User: The target is an HPF/RaiA family ribosome-associated protein from Actinomycetota.

Target sequence: MTLPDELSIVDQTLRIGAGVEPSERPAIVEHWTSLDHRLRSFDPAAVELQLTVKERDTPSQKATLEAWIAGFPRLVATSHRTDFDAAMMEVRDDLIRQITDTKQRTEPRNNKHRRDTTRHG

Starting nanobody, numbered sequentially: QVQLQESGGGLVQAGGSLRLSCAASGSIFSDYQMGWYRQAPGKLRELVAAILIFGNTYYADSVKGRFTISRDNAKNTVYLQMNSLKAEDTAVYYCNAIGSDGDGIYDYWGQGTQVTVSS

The two are predicted to dock like this:
């Protein structure tokens, strides 16, 4: 169920995992309004987001944002930026791009000359 | 790699119930989003219900309150309980699994099972 006037879909669906403190969640949600806008057409029950950060505050820091959206393949955005805020912006933008590029699988492609033998069907 | 086999379709009177099952072959069931789609003659295939990785369930508006999706990871099986069936539920129902491993993203479909709801 979507509540467009009260809560963002990111705020409703984002799970914070390893490497991110619960106190940081409000700032992340605030910085991810563009992702919220991209997801607004989806039912919140159809969206699961998971953010984890491995080896935080080291040169090997890796942020990972995963999305499971009903009917979509699993989407994974990563960032190796050592600046945490830059990493959050990079995974946000990468996920937006992946969502935009991914077509919902409930409709056939309208390309009668194409042969598609991918694992997606 | 993963094969899906639907069962439980058939003819049922309006107002009746039917339970579809989808058994998955393969080793990694819990890492897959499982879903049920349906396609009626002359219509596009539509997503009916899905159960996501963290267990959230999604339902199309046309089936909310009547259909329930569930999974049994020990049996590698997903179910669709369909109650209060209507003529417009008549369709071929397809099980779908979406997963990934370190090398790729996988999208598997069953062959489908016919559900026919009579008046």

Advisor: All structures and binding outcomes here are predictions drawn from modeled interfaces, not measurements.

User: The first round changes the binder's asparagine 96 to lysine and serine 100 to lysine, both in CDR3. Asn96 has no lasting target contact, while Ser100 hydrogen-bonds to the target's Arg74. What happens?

Advisor: The pair underperforms the starting design in silico, and the complex cannot be modeled reliably. Lysine near Arg74 may be repelled, but neither replacement can be singled out. The starting design remains the reference.

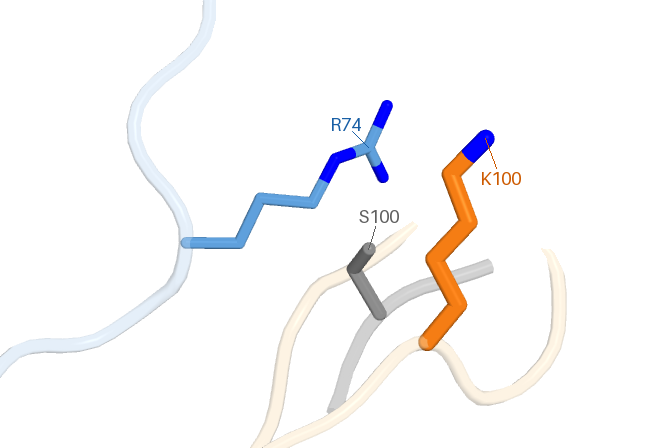
Serine 100 to lysine, overlaid on the earlier pose near Arg74, with the old side chain gray, the new one orange and the target blue. In every panel, a dashed line is a polar contact in that particular model; some don't hold up in repeat predictions, and the text doesn't count them.

User: What about aspartate 101 to glutamate? This CDR3 residue has no stable contact with the target.

Advisor: That is predicted to be neutral and is not kept. The binder shifts, but glutamate preserves the charge and likewise finds no partner.

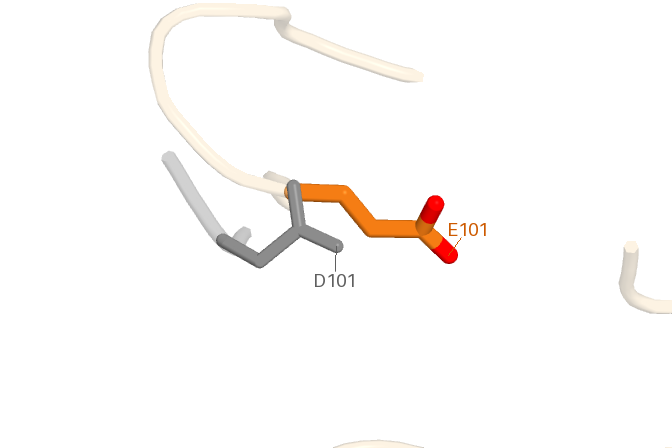
Aspartate 101 to glutamate, with no target residue close enough to draw.

User: And threonine 57 to alanine in CDR2, where Thr57 only grazes the target's Ala45?

Advisor: This variant is predicted to bind more tightly and becomes the reference. Alanine still just grazes Ala45, but the binder repositions and its Gln33 gains a hydrogen bond to the target's Phe72 backbone. The benefit is probably indirect.

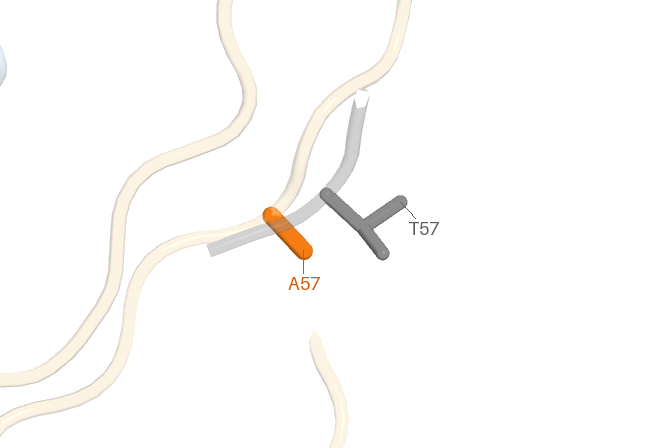
Threonine 57 to alanine, with no target residue in drawing range.

User: Next is tyrosine 58 to alanine in CDR2. The ring rests against the target's Asp43, Ala46 and Ala70.

Advisor: It is expected to be a weaker binder, so Tyr58 stays. The pose moves and alanine reaches only Ala46, suggesting that the ring's wider coverage helps in this design.

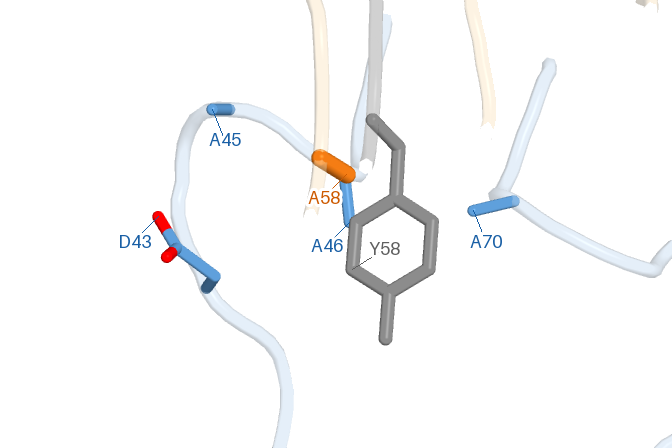
Tyrosine 58 to alanine, with the target's Asp43, Ala45, Ala46 and Ala70.

User: How does glycine 55 to lysine fare? This CDR2 glycine hydrogen-bonds through its backbone to the target's Glu48.

Advisor: It is predicted to be strongly deleterious, with no trustworthy binding pose, and is dropped. Although lysine might seem to complement Glu48, the turn may need a backbone shape that glycine adopts most easily.

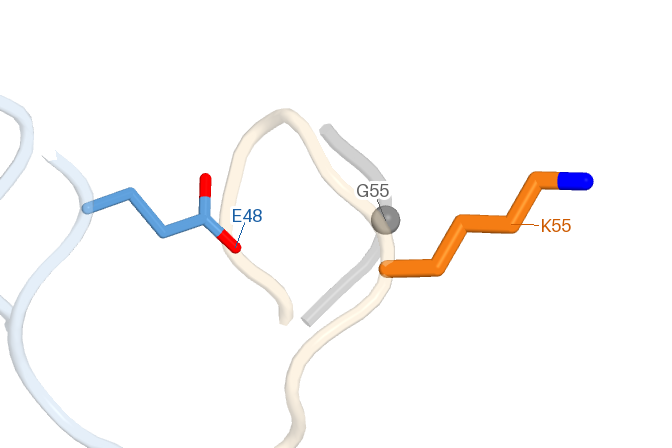
Glycine 55 to lysine, beside the target's Glu48.

User: Now isoleucine 98 to leucine in CDR3. Ile98 lies against Gly71 and Pro73 in a target loop.

Advisor: Leucine outperforms the reference in silico and is carried forward. With a shift in pose, it keeps both contacts and adds Phe72. Branching farther from the backbone apparently suits this largely nonpolar patch.

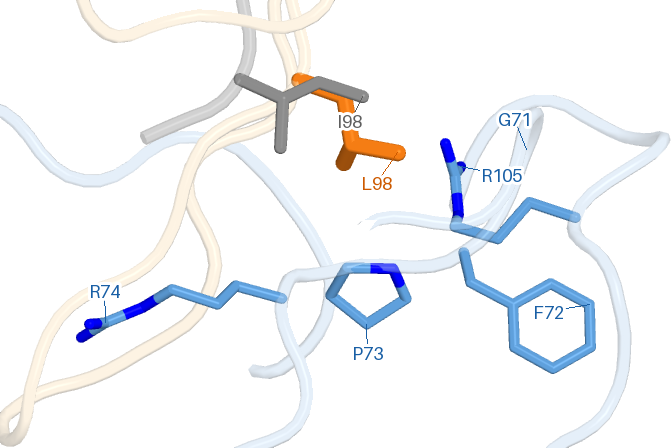
Isoleucine 98 to leucine, with the target's Gly71 through Arg74 and Arg105.

User: What of isoleucine 105 to proline, also in CDR3? Ile105 touches the target's Pro73.

Advisor: The replacement is predicted to weaken binding and is discarded. Proline makes no lasting contact, and the repositioned binder's Leu98 also loses Pro73. A constrained backbone may disturb how CDR3 meets that loop.

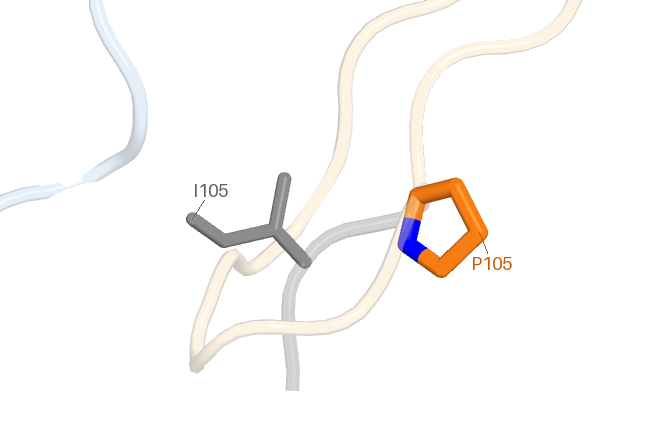
Isoleucine 105 to proline, with the earlier binder overlaid on the new pose and no target residue near enough to draw.

User: This round pairs phenylalanine 54 to arginine in CDR2 with tyrosine 108 to threonine in CDR3. Phe54 contacts the target's Arg15, Glu48, Gln50 and Trp68, with a backbone hydrogen bond to Glu48. Tyr108 brushes the target's Asp116.

Advisor: The pair is predicted to bind much more weakly and is not kept. Arg54 hydrogen-bonds to Gln50 but loses Trp68 and brings positive charge close to Arg15. The binder's Ile53 and Gly55 lose their backbone bonds to Glu48, and Thr108 has no steady partner. Repulsion is a plausible cause, though neither replacement is isolated.

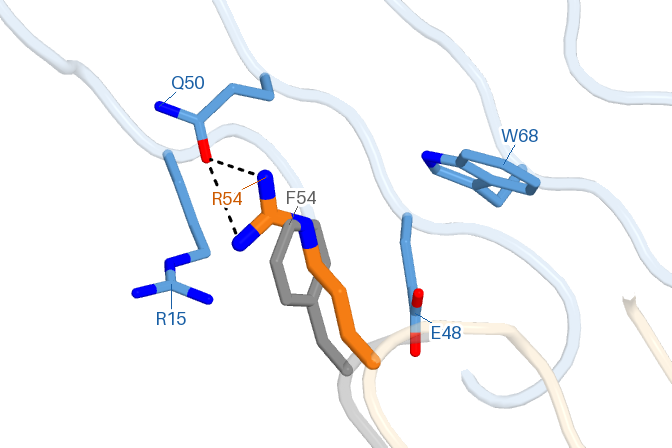
Phenylalanine 54 to arginine, among the target's Arg15, Glu48, Gln50 and Trp68.

User: And tyrosine 58 to glycine, removing the side chain that meets the target's Asp43, Ala46 and Ala70?

Advisor: It underperforms by a wide margin in silico, so the reference stands. Glycine only skims Ala45 and Ala46. In the altered pose, the binder's Leu98 reaches the target's Arg105 and its Trp109 reaches Pro108, but lost packing and added flexibility may outweigh both.

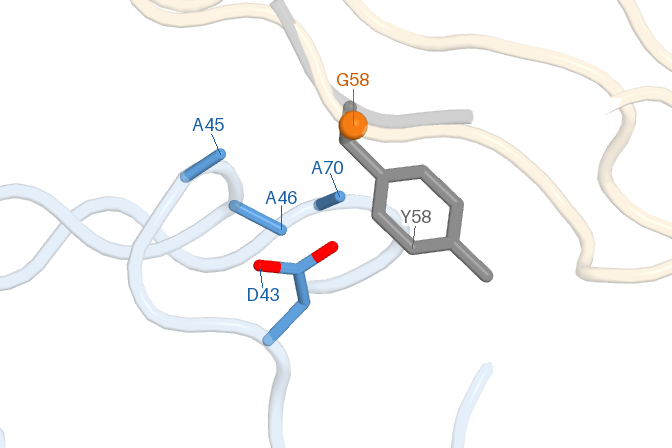
Tyrosine 58 to glycine, near the target's Asp43, Ala45, Ala46 and Ala70.

User: What about phenylalanine 54 to tyrosine, at the ring lying against the target's Arg15, Glu48, Gln50 and Trp68?

Advisor: Weaker binding is predicted, and Phe54 is retained. The pose shifts, yet tyrosine keeps those contacts and adds a hydrogen bond to Gln50. The contacts do not explain the loss.

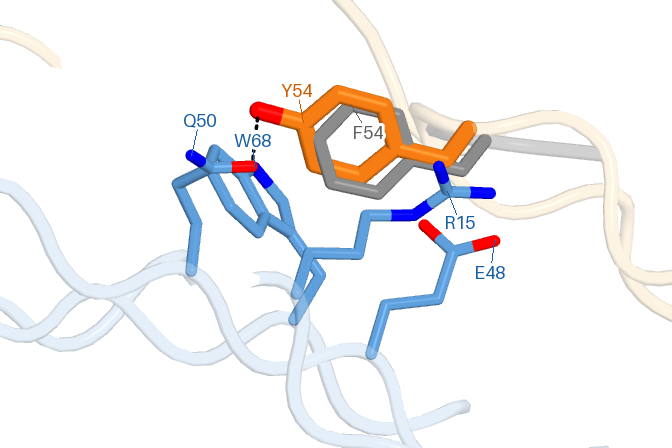
Phenylalanine 54 to tyrosine, with the target's Arg15, Glu48, Gln50 and Trp68.

User: Next comes leucine 98 to aspartate. Leu98 covers the target's Gly71, Phe72 and Pro73.

Advisor: This is predicted to be deleterious and is set aside. Aspartate leaves that patch for a salt bridge with the target's Arg105. The binder moves and gains contacts with Leu49 and Arg74, but its Gln33 loses Ala70 and the backbone bonds to Ile69 and Gly71. The salt bridge seems a poor trade for that fit.

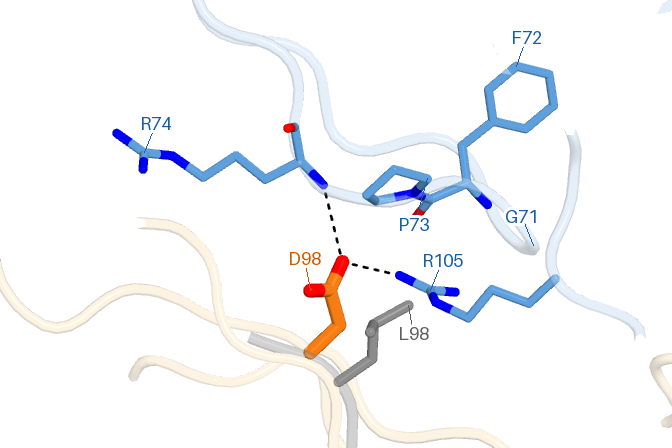
Leucine 98 to aspartate, with the target's Gly71 through Arg74 and Arg105.

User: How about phenylalanine 54 to methionine with leucine 98 to isoleucine? Phe54 meets the target's Arg15, Glu48, Gln50 and Trp68, and Leu98 meets Gly71 through Pro73.

Advisor: That variant is expected to be a far weaker binder, so neither is kept. Met54 loses Trp68, Ile98 makes only glancing contacts, and the shifted binder's Gln33 loses its bond to Phe72. Reversing the earlier leucine gain probably contributes, but methionine's share is unknown.

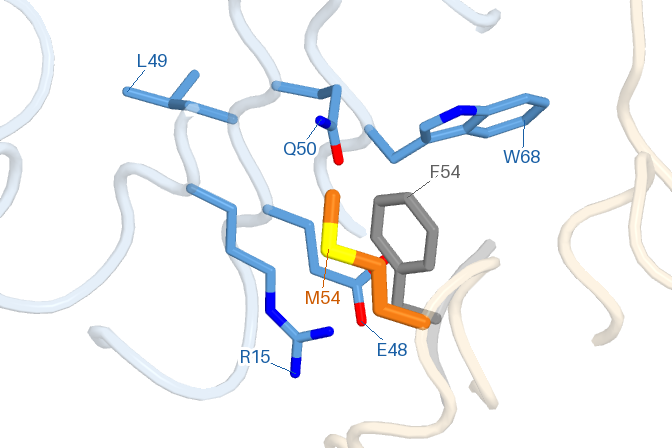
Phenylalanine 54 to methionine, with the target's Arg15, Glu48, Leu49, Gln50 and Trp68.

User: Now isoleucine 53 to valine in CDR2 with glycine 99 to threonine in CDR3. Ile53 touches the target's Trp68 and bonds to Glu48 through its backbone. Gly99 has no stable contact.

Advisor: Together they are predicted to strengthen binding greatly, giving a new reference. Val53 keeps both interactions, and Thr99 lightly touches the target's Pro73 and Arg74. The binder's Asn56 gains a hydrogen bond to the Val47 backbone and its Ser100 a backbone bond to Arg74, while its Leu52 loses Ala70. Both loops may sit better, but the credit cannot be divided.

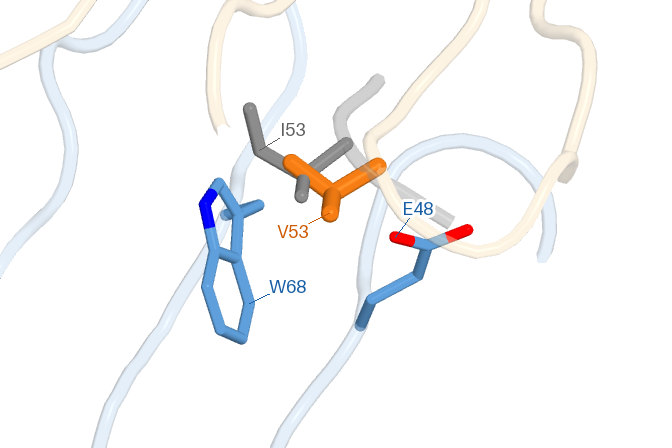
Isoleucine 53 to valine, beside the target's Glu48 and Trp68.

User: And leucine 52 to methionine in CDR2? Leu52 nestles against the target's Ala46, Val47, Glu48 and Trp68.

Advisor: Much weaker binding is predicted, so leucine stays. Methionine trades Val47 and Trp68 for Ile69 and Ala70, and the binder's Asn56 loses its bond to Val47. The site seems to need leucine's branched shape as well as its nonpolar character.

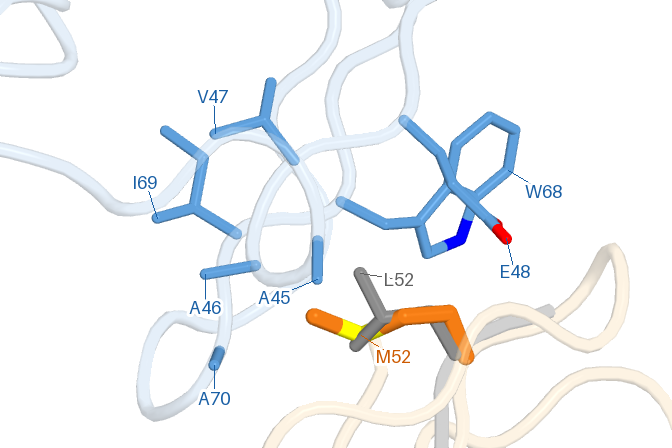
Leucine 52 to methionine, with the target's Ala45 through Glu48 and Trp68 through Ala70.

User: This round combines tyrosine 58 to leucine with tyrosine 106 to arginine in CDR3. Tyr58 touches the target's Asp43, Ala46 and Ala70, and Tyr106 touches Arg119 and His120.

Advisor: The combination underperforms in silico and is dropped. Leu58 misses Ala70, and Arg106 has no lasting contact, perhaps repelled by Arg119. The binder's Leu52 regains Ala70, but its Leu47 loses that residue and its Lys64 loses a salt bridge to Asp43. Either replacement could be responsible.

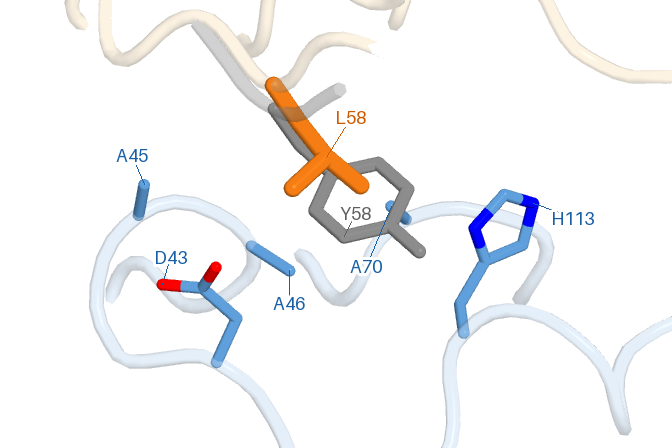
Tyrosine 58 to leucine, with the target's Asp43, Ala45, Ala46, Ala70 and His113.

User: What does tyrosine 58 to alanine do in the current reference, where the ring still meets the target's Asp43, Ala46 and Ala70?

Advisor: Here it is predicted to be neutral and is not adopted. Alanine again reaches only Ala46, the pose moves, and the binder's Leu47 loses Ala70. The contacts do not explain the milder result, though the replacements kept since may make the ring less necessary.

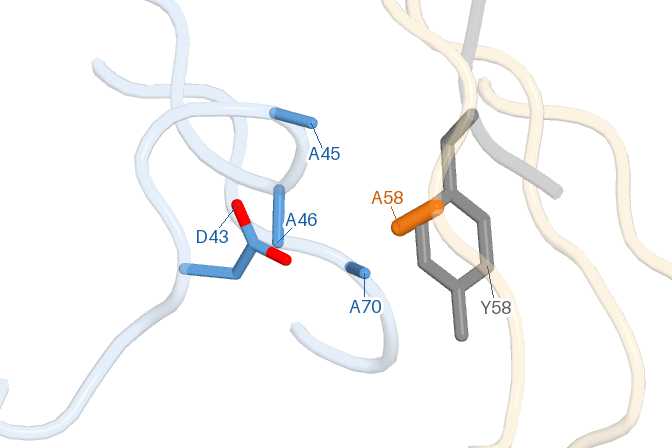
Tyrosine 58 to alanine, shown with the target's Asp43, Ala45, Ala46 and Ala70.

User: Next are valine 53 to lysine and asparagine 56 to glutamate in CDR2. Both original residues make backbone bonds to the target's Glu48. Val53 also touches Trp68, and Asn56 rests on Glu48 and bonds to the Val47 backbone.

Advisor: The pair is predicted to be highly deleterious and is discarded. Lys53 keeps valine's contacts, but Glu56 loses the Val47 bond. The shifted binder gains contacts with the target's Ala70 and Arg105. Glutamate's side chain cannot donate asparagine's hydrogen bond and may repel Glu48, although lysine could also contribute.

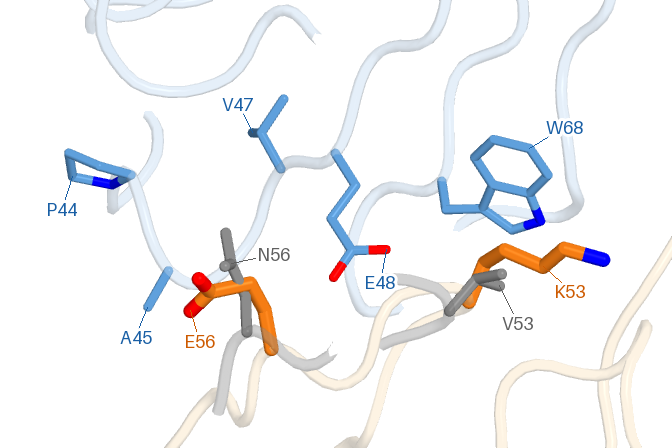
Asparagine 56 to glutamate and valine 53 to lysine, with the target's Pro44, Ala45, Val47, Glu48 and Trp68.

User: And glycine 104 to glutamate, at a CDR3 position without a steady target contact?

Advisor: It performs comparably in silico, leaving the reference unchanged. The pose shifts and the binder's Tyr108 meets the target's Asn111, but glutamate itself finds no stable partner, which may explain its small effect.

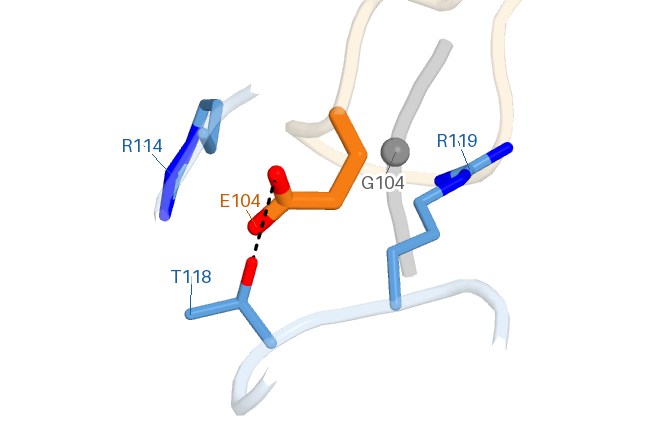
Glycine 104 to glutamate, with the target's Arg114, Thr118 and Arg119.

User: What about aspartate 31 to glutamate in CDR1? Asp31 only brushes the target's Trp68.

Advisor: Binding is predicted to be essentially unchanged, and the replacement is not kept. The pose moves and the faint contact disappears, suggesting it contributes little.

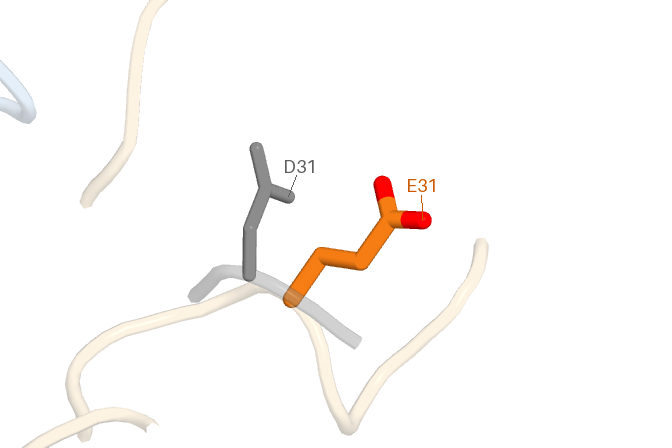
Aspartate 31 to glutamate, with the earlier binder overlaid on the new pose and no target residue in drawing range.

User: Which design comes out best?

Advisor: The one combining isoleucine 53 to valine, threonine 57 to alanine, isoleucine 98 to leucine and glycine 99 to threonine. It is predicted to bind far more tightly than the starting nanobody, with a confidently modeled interface.

Final sequence: QVQLQESGGGLVQAGGSLRLSCAASGSIFSDYQMGWYRQAPGKLRELVAAILVFGNAYYADSVKGRFTISRDNAKNTVYLQMNSLKAEDTAVYYCNALTSDGDGIYDYWGQGTQVTVSS

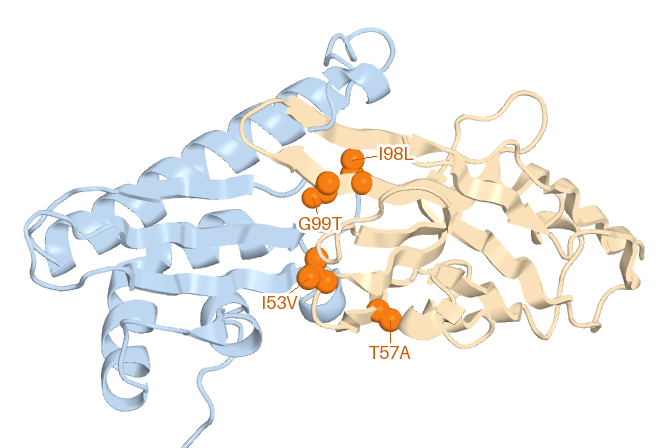
The whole final complex, with the target pale blue, the binder pale orange and the side chains that differ from the start as orange spheres.

User: What does this target want from a binder?

Advisor: The predictions favor a closely fitted CDR2 along the target's strand residues Val47, Glu48 and Trp68. In the binder, that means branched leucine at 52, phenylalanine at 54, glycine at 55 and a hydrogen-bond donor such as asparagine at 56, with the backbone bonds to Glu48 intact. Small alanine suits 57. Tyrosine is the safest choice at 58, though its importance depends on the surrounding design.

The target's Ile69 through Arg74 form the other main site. There the binder's Gln33 and Ser100 supply hydrogen bonds, while nonpolar Leu98 and Ile105 cover Pro73. Val53 and Thr99 are favored as a pair. At the edges, the binder's Lys64 meets Asp43, and its Tyr106 meets Arg119 and His120.

The predictions disfavor lysine at binder position 55, glycine at 58, aspartate at 98, proline at 105, and even methionine at 52 or tyrosine at 54. Paired replacements also suggest avoiding positive charge near the target's arginines and negative charge beside Glu48. Glutamate at 31, 101 or 104 offers no predicted gain. Overall, they favor preserving shape and backbone hydrogen bonds over adding charge.